# Minibinder substitutions against a DUF3107 protein

The target is a DUF3107 domain-containing protein from Actinomycetota, and the sequence here may be just one domain of it. Its binding site consists mostly of β-strands, together with neighbouring loops and a short helical stretch.

Target sequence: MIIRVGVGDIAKELEIELPPDAKVDEIKGSIESALNGDVSVLWITDKDGRQVGVPSSRITFVDIGTEVTPKIGFGAS

Starting minibinder, 94 residues: NNNGGLLIPFFDFAAIESIADLLRQAQAAERRFERLARRKVARKPHLAHEAEQIGIQLEVFIEAVAEAESDKNLKDYKAVAEIIEIIMNRFLNQ

The two are predicted to dock like this:
């Protein structure tokens, strides 16, 4: 499963492949916490165990690959 | 510190006591990584996408640090910088 995190005002995206056992509900919960301002950094662990930290203030949208079209990018913070 | 391999210290974390310190060091780290990454990609062009992704990470991080109005998030942002330093070094050692 690949997520794409829109960052800034330019058409820039961070592309992160998640572990095959990643749980969508947990990922959505982490994204919601970042967009709501509950955390300052969205931490994502990729399939290789690498961590990616995205400052919550820079997230414009999140696209969760091949699942039903989730639109989580236009919430207030 | 890591003396066990070819590790470039992009950040001096002990000298980072404020958002302003972190911003200065992050901007310097970006310039240094850009030079080193360009050289690496010239020899190994298949790494160009990974270099671009790291560059985006670094640019976005710098924007967040520059926008910070207080030291409230300093601990969290230092943790991000630690990870970015690891990512940059791993890339350069490929």
């Amino acid at each position: 499963m690949i997520i794409r995190v829109g960052v800034g005002d330019i058409a820039k995206e961070l592309e992160i492949e998640l572990p095959p056992d990643a749980k969508v509900d947990e990922i959505k919960g982490s994204i919601e916490s970042a967009l709501n301002g509950d955390v300052s950094v969205l931490w994502i662990t990729d399939k290789d165990g690498r961590q990616v930290g995205v400052p919550s203030s820079r997230i414009t949208f999140v696209d969760i690959g091949t699942e039903v079209t989730p639109k989580i990018g236009f919430g207030a913070s | 510190n890591n003396n066990g391999g070819l590790l470039i210290p992009f950040f001096d974390f002990a000298a980072i006591e404020s958002i302003a310190d972190l911003l200065r060091q992050a901007q310097a780290a970006e310039r240094r990584f850009e030079r080193l990454a360009r050289r690496k990609v010239a020899r190994k062009p298949h790494l160009a996408h990974e270099a671009e992704q790291i560059g985006i990470q670094l640019e976005v991080f710098i924007e967040a640090v520059a926008e910070a109005e207080s030291d409230k998030n300093l601990k969290d942002y230092k943790a991000v910088a630690e990870i970015i330093e690891i990512i940059m070094n791993r890339f350069l050692n490929q």

Every structure and outcome described here reflects a computational model's view of the interface, and none is a laboratory measurement. Each step makes one or two substitutions in the current lead, meaning the best design so far, and is compared with it. Substituted residues always belong to the binder.

## Along binder helix 2

Step 1 combines Gln53Arg and Ile56Asp. The model cannot place the starting design reliably, so neither old residue has assignable contacts. Per the model, the pair probably lowers affinity for the target. The variant's placement is also uncertain, leaving the loss unexplained, and the start remains the current lead.

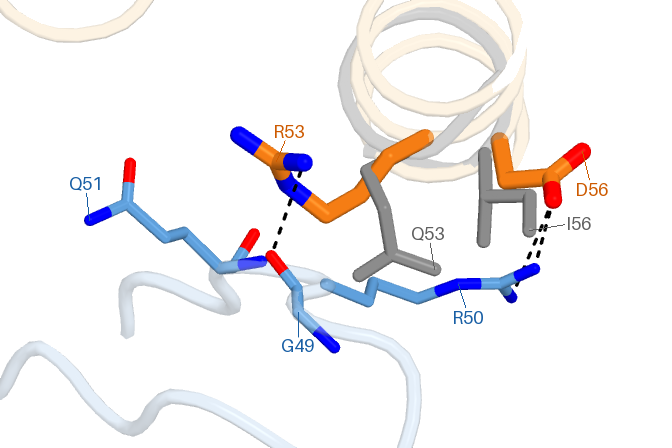
Gln53Arg and Ile56Asp with target Gly49, Arg50 and Gln51, the old binder laid onto the new pose, with old side chains gray, new ones orange and target residues blue. The close-ups each come from a single predicted structure, whose polar contacts are dashed; the text follows the consensus of the predictions, so the two can differ.

Step 2 makes Gln57Ser and Glu67Ile, replacing polar residues whose partners are likewise undefined. With these installed, the design is predicted to be an inferior binder. No dependable binding mode emerges to show why, and both are dropped.

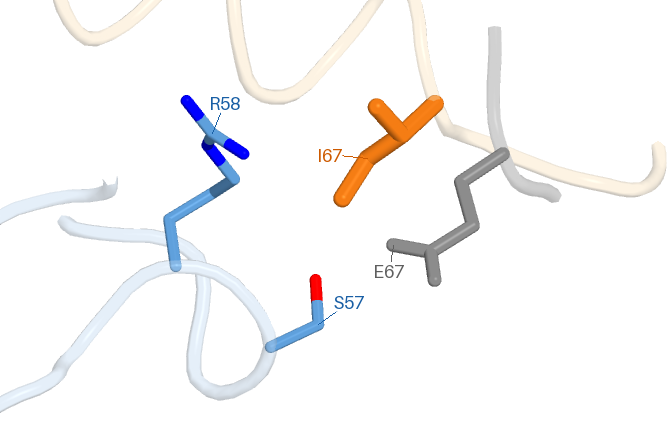
Glu67Ile with target Ser57 and Arg58.

Step 3, Ala64Glu, puts a longer, charged side chain in place of an alanine with no established contacts. The computed strength of binding shrinks. The complex is still too uncertain to interpret, and alanine stays.

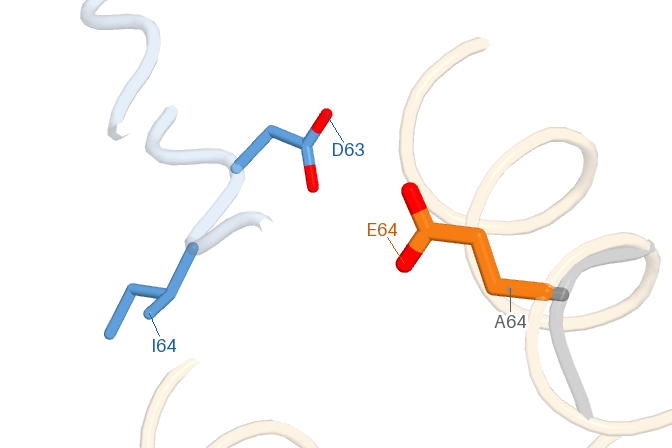
Ala64Glu with target Asp63 and Ile64, the old binder laid onto the new pose.

## Binder helix 3 and the surface around target Trp43

Step 4, Val80Ile, adds a carbon to a helix 3 valine whose surroundings are unresolved. Introducing it is expected to lower binding to the target. There are no trustworthy contacts to account for this, and valine is retained.

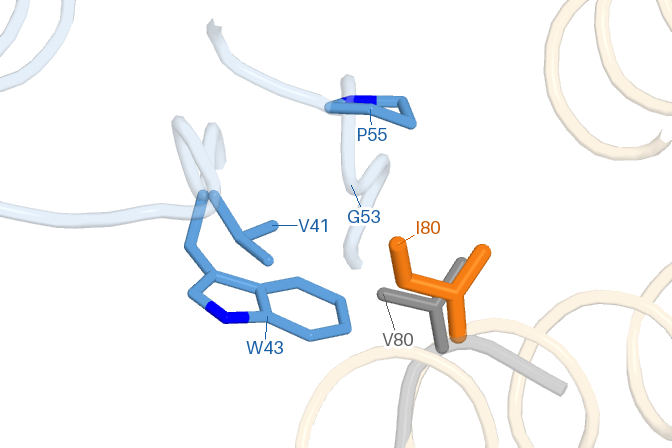
Val80Ile with target Val41, Trp43, Gly53 and Pro55.

Step 5 pairs Asp76Glu with Ala79Glu on the same helix, again without known starting contacts. The variant's modelled grip is looser than before. Its position on the target stays unsettled, so the cause is unclear, and the pair is set aside.

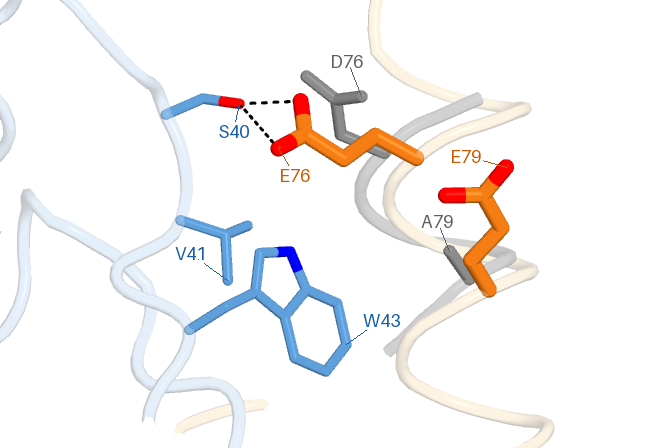
Asp76Glu and Ala79Glu with target Ser40, Val41 and Trp43.

Step 6, Ile83Asn, exchanges a hydrophobic helix 3 residue with no defined partners for a small amide. In the prediction it appears highly beneficial to binding, and the variant becomes the current lead. The binder now adopts a well-defined pose, with Asn83 resting against target Trp43 and Gln51. A plausible reading is that this partly polar spot suits an amide better than isoleucine, which is greasy and β-branched (forked next to the backbone).

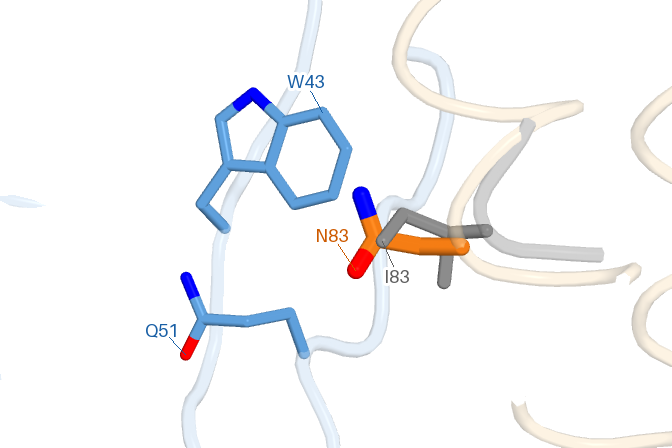
Ile83Asn with target Trp43 and Gln51.

Step 7 combines Val80Leu and Asn83Tyr. In the current lead, Val80 nestles among target Val41, Trp43 and Gly53, while Asn83 meets target Trp43 and Gln51. Per the model, the pair probably lowers affinity sharply. The defined pose disappears, perhaps because the larger side chains hold helix 3 off the strands. Neither can be blamed alone, and neither is kept.

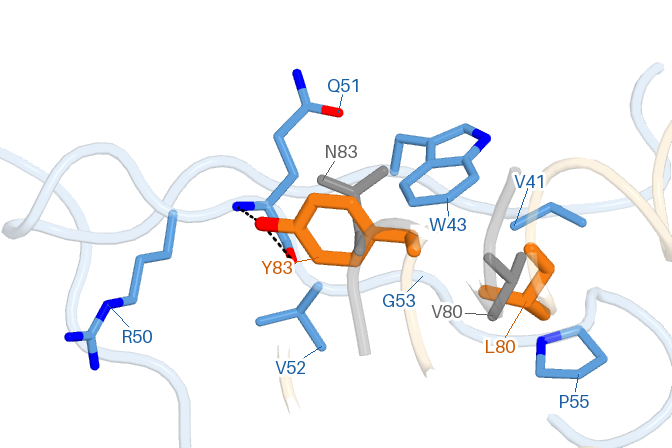
Val80Leu and Asn83Tyr with target Val41, Trp43, Gln51 and Gly53.

Step 8 makes Glu63Trp in helix 2 and Asp76Tyr in helix 3. Glu63 lies against target Arg58 and forms a salt bridge with it, and Asp76 hydrogen-bonds to target Ser40. With both aromatics installed, the design is predicted to be a far inferior binder. It can no longer be placed with confidence and is dropped. Replacing acidic partners with bulky rings may be the cause, though their separate effects are unknown.

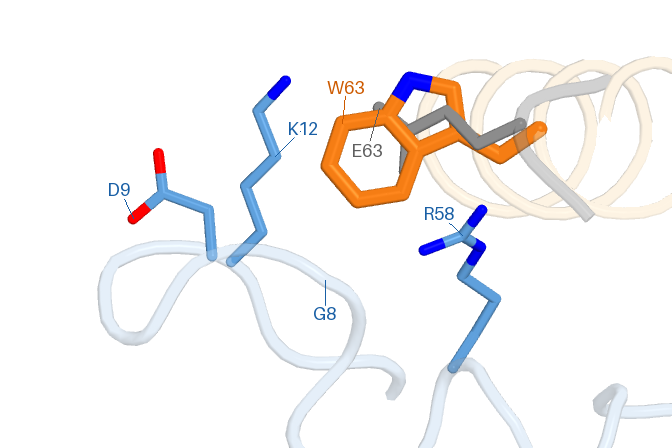
Glu63Trp with target Gly8, Asp9, Lys12 and Arg58.

Step 9 applies Val80Tyr alone, at the valine that touches target Val41, Trp43 and Gly53. The computed strength of binding shrinks greatly, so valine stays. The model again loses a reliable pose. Together with the isoleucine and leucine variants, this suggests a shallow hollow over the target glycine with little room beyond a valine.

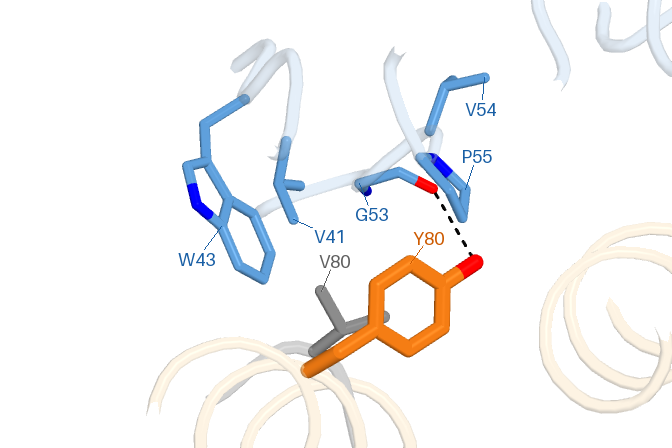
Val80Tyr with target Val41, Trp43, Gly53, Val54 and Pro55.

## Both helices, from target Trp43 to Arg58

Step 10 pairs Val60Trp in helix 2 with Ala79Leu in helix 3. Val60 sits against target Val7 and Arg58, and Ala79 against target Trp43. Introducing the pair is expected to lower binding substantially, and it is not kept. Trp60 reaches target Val5, Val7, Leu14, Val54 and Arg58, and Leu79 still meets Trp43, but binder Gln57 loses target Val52. The added bulk may shift helix 2, so a wider reach need not mean a better fit.

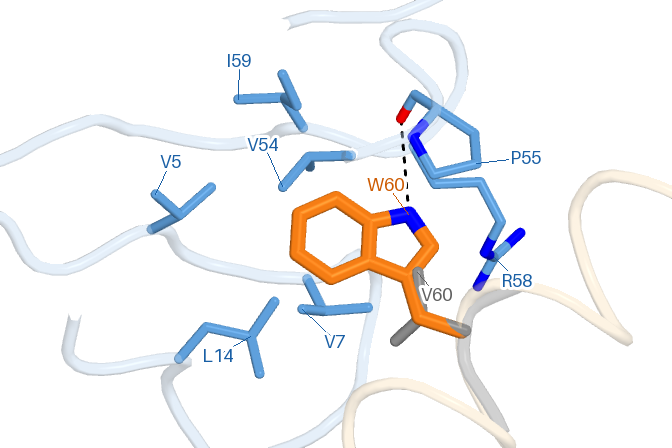
Val60Trp with target Val5, Val7, Leu14, Val54 and Arg58.

Step 11, Asn83Thr, alters the residue lying on target Trp43 and Gln51. The variant's modelled grip is looser than before, and the current lead stands. Thr83 keeps both neighbours, but binder Gln57 parts from target Val52 and binder Ile87 from target Arg50. Threonine is β-branched like the original isoleucine, and that shape may disturb how the binder seats.

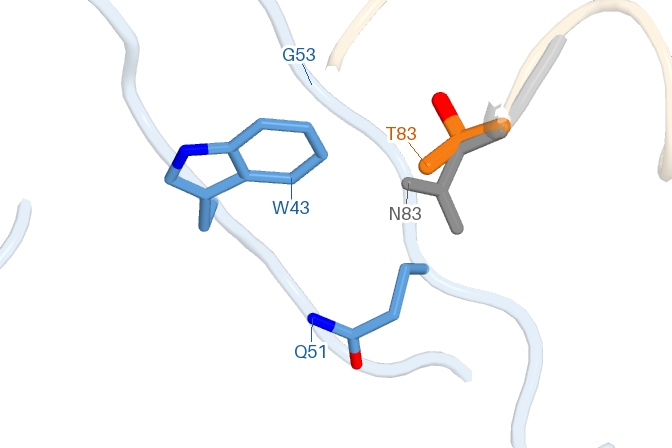
Asn83Thr with target Trp43, Gln51 and Gly53.

Step 12 makes Glu50Tyr and Glu63Ala, replacing helix 2 acids that form salt bridges with target Arg50 and Arg58, respectively. The pair appears detrimental to predicted binding and is dropped. Tyr50 finds no stable partner, while Ala63 touches Arg58 without pairing with its charge. Binder Ile56 gains contact with target Lys12, but this probably cannot offset the lost salt bridges.

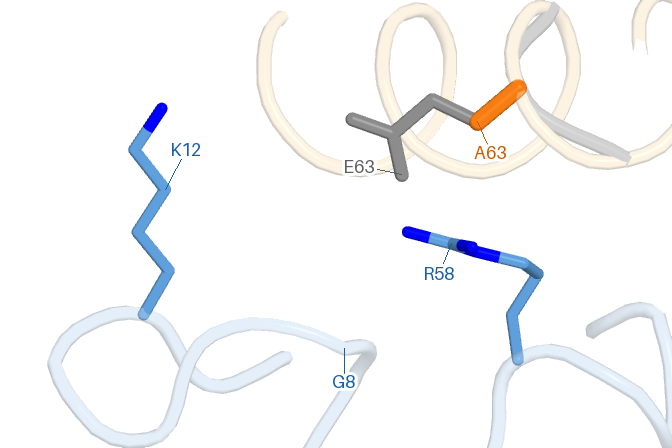
Glu63Ala with target Gly8, Lys12 and Arg58.

Step 13 combines Glu67Asp and Asp76Arg. Glu67 both leans on target Arg58 and pairs with its charge, and Asp76 hydrogen-bonds to target Ser40. Per the model, affinity probably falls steeply, so neither is kept. The shorter Asp67 retains the salt bridge but loses the packing, and Arg76 only grazes target Ser40 and Val41, without the hydrogen bond. Either loss could contribute.

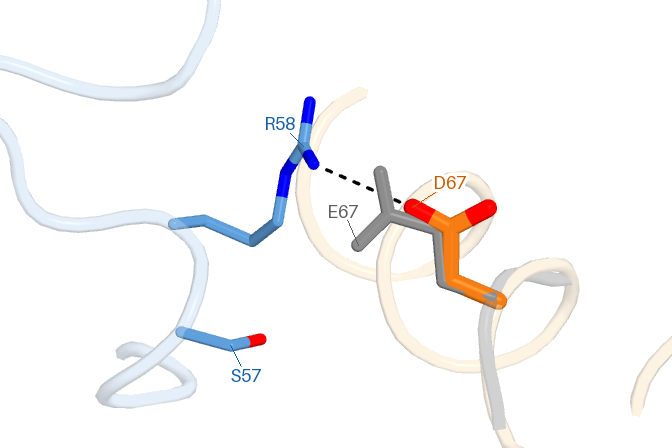
Glu67Asp with target Ser57 and Arg58.

## Around target Pro55 and the polar rim

Step 14 makes Phe61Leu in helix 2 and Ile87Gln in helix 3. Phe61 only brushes target Pro55, and Ile87 rests on target Arg50. With these installed, the design is predicted to be a superior binder, and it becomes the current lead. Leu61 remains marginal, whereas Gln87 keeps the Arg50 contact and adds a hydrogen bond to the backbone of target Gln51. Binder Val60 and Tyr77 also settle onto Pro55. The new bond and the closer seating may both help, but neither substitution is tested alone.

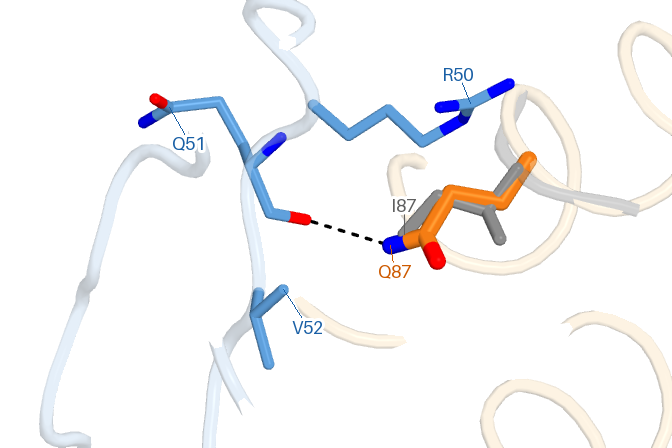
Ile87Gln with target Arg50, Gln51 and Val52.

Step 15 pairs Glu63Asp with Asn83Gln, shortening the acid at target Arg58 and lengthening the amide at target Trp43 and Gln51. The computed strength of binding grows, and both are carried forward. Asp63 keeps the packing and the salt bridge, and Gln83 keeps the same neighbours, so the contacts do not explain the gain.

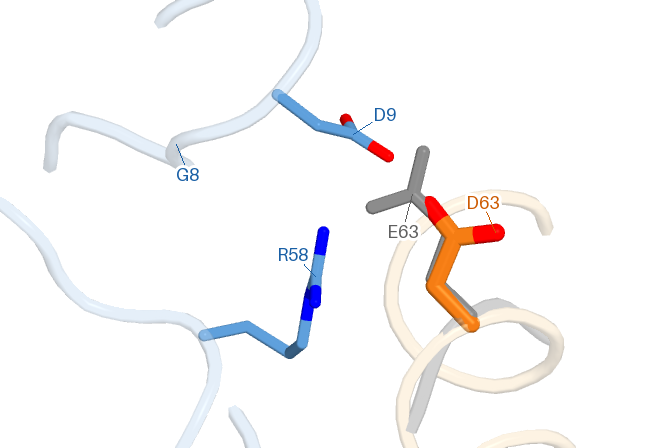
Glu63Asp with target Gly8, Asp9 and Arg58.

Step 16, Glu59Phe, replaces a helix 2 acid that forms a salt bridge with target Lys12. Introducing it is expected to leave binding about intact, and the current lead is unchanged. Phe59 makes no lasting contact with the target. The lost bridge seems to contribute little, as is common for charge pairs exposed to water.

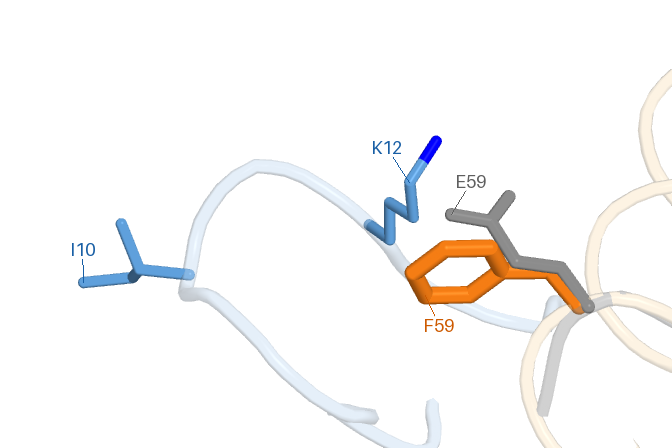
Glu59Phe with target Ile10 and Lys12.

Step 17 combines Val60Trp and Asp63Gln. Val60 now contacts target Val7, Pro55 and Arg58, and Asp63 pairs with that arginine. The variant's modelled grip is much looser than before, and it is dropped. Trp60 spreads over target Val5, Gly6, Val7, Val54, Pro55 and Ile59 and hydrogen-bonds to the Pro55 backbone, while Gln63 leaves Arg58 for target Ile10. Binder Ile56 and Glu67 gain packing against target Glu13 and Arg58, respectively, but binder Ala64 loses Arg58. Tryptophan may again displace the helix, although the missing salt bridge could matter too.

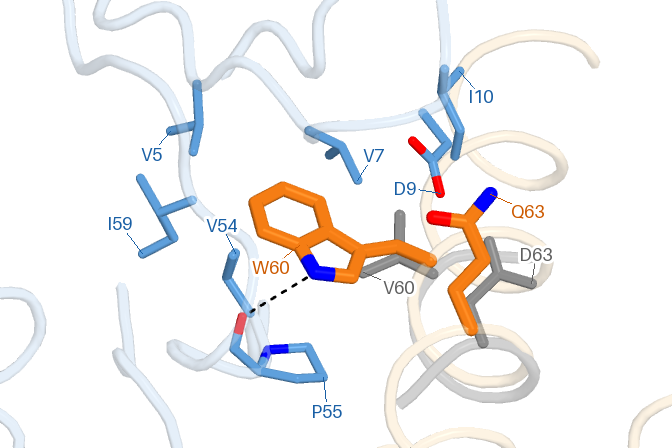
Val60Trp and Asp63Gln with target Val5, Val7, Ile10, Val54, Pro55 and Ile59.

Step 18, Leu61Glu, places a charge where leucine only skims target Pro55. It appears inconsequential for predicted binding, and leucine stays. Glu61 makes the same faint contact, suggesting a position too peripheral for this change in chemistry to count.

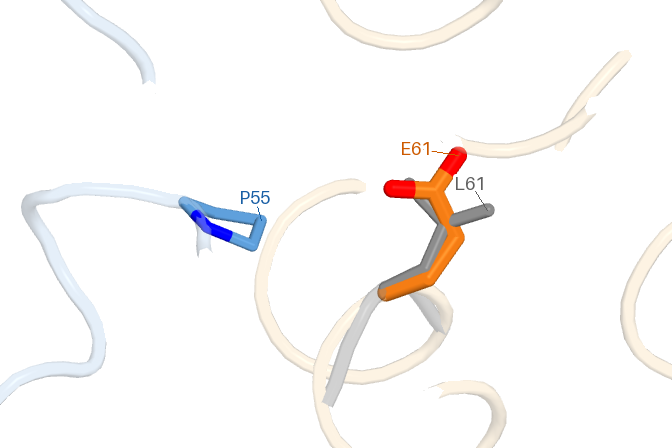
Leu61Glu with target Pro55.

Step 19 makes Gln83Ser and Gln87Asp. Gln83 lies on target Trp43 and Gln51, while Gln87 meets target Arg50 and bonds to the Gln51 backbone. Per the model, the pair probably does not alter affinity appreciably, and the current lead is retained. Asp87 has only glancing contact with Arg50 and Gln51, but Ser83 keeps Trp43 and takes over the bond to the Gln51 backbone, which may compensate.

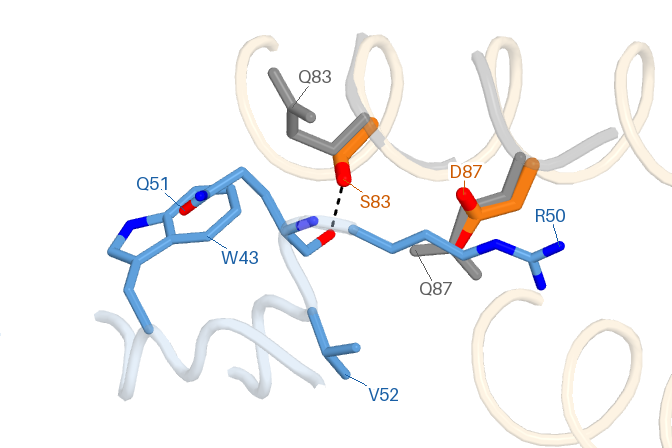
Gln83Ser and Gln87Asp with target Trp43, Arg50, Gln51 and Val52.

## The whole interface

The best design overall comes from step 15 and differs from the start by Phe61Leu, Glu63Asp, Ile83Gln and Ile87Gln. It is predicted to bind far better than the start, with a confidently modelled interface.

Final sequence: NNNGGLLIPFFDFAAIESIADLLRQAQAAERRFERLARRKVARKPHLAHEAEQIGIQLEVLIDAVAEAESDKNLKDYKAVAEQIEIQMNRFLNQ

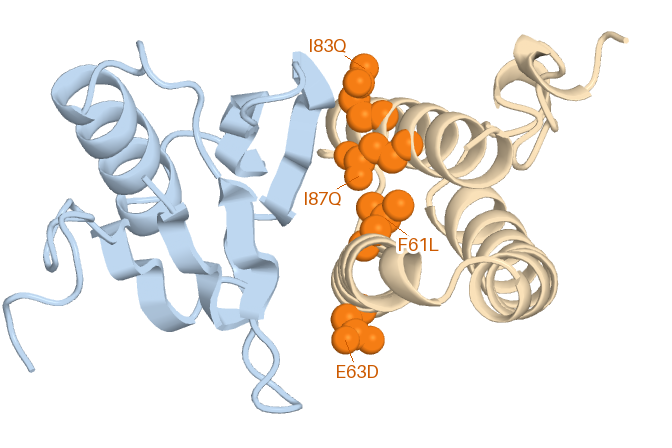
The final complex, with the target pale blue, the binder pale orange and side chains that differ from the start as orange spheres.

On binder helix 3, the predictions favor compact residues against the target's Val41, Trp43 and Gly53 patch, especially Val80, with Ala79 alongside. Position 83 does best with a polar side chain lacking a β-branch, such as asparagine or glutamine. A hydrogen bond to the target Gln51 backbone seems useful, whether from binder Gln87 or Ser83, and binder Asp76 supplies another to target Ser40.

On helix 2, the favored arrangement sets Val60 against target Val7 and Pro55, with Asp63, Ala64 and Glu67 surrounding target Arg58 and Glu50 pairing with target Arg50. Binder Gln53, Ile56 and Gln57 cover target Leu14, and Gln53 also bonds to the backbone of target Glu13 and Glu15. Binder positions 59 and 61 allow some variation.

The predictions argue against enlarging binder Val80 or placing isoleucine or threonine at 83. On the evidence of paired substitutions only, they also disfavor tryptophan at 60 and removal of the acids at 50, 63 and 76.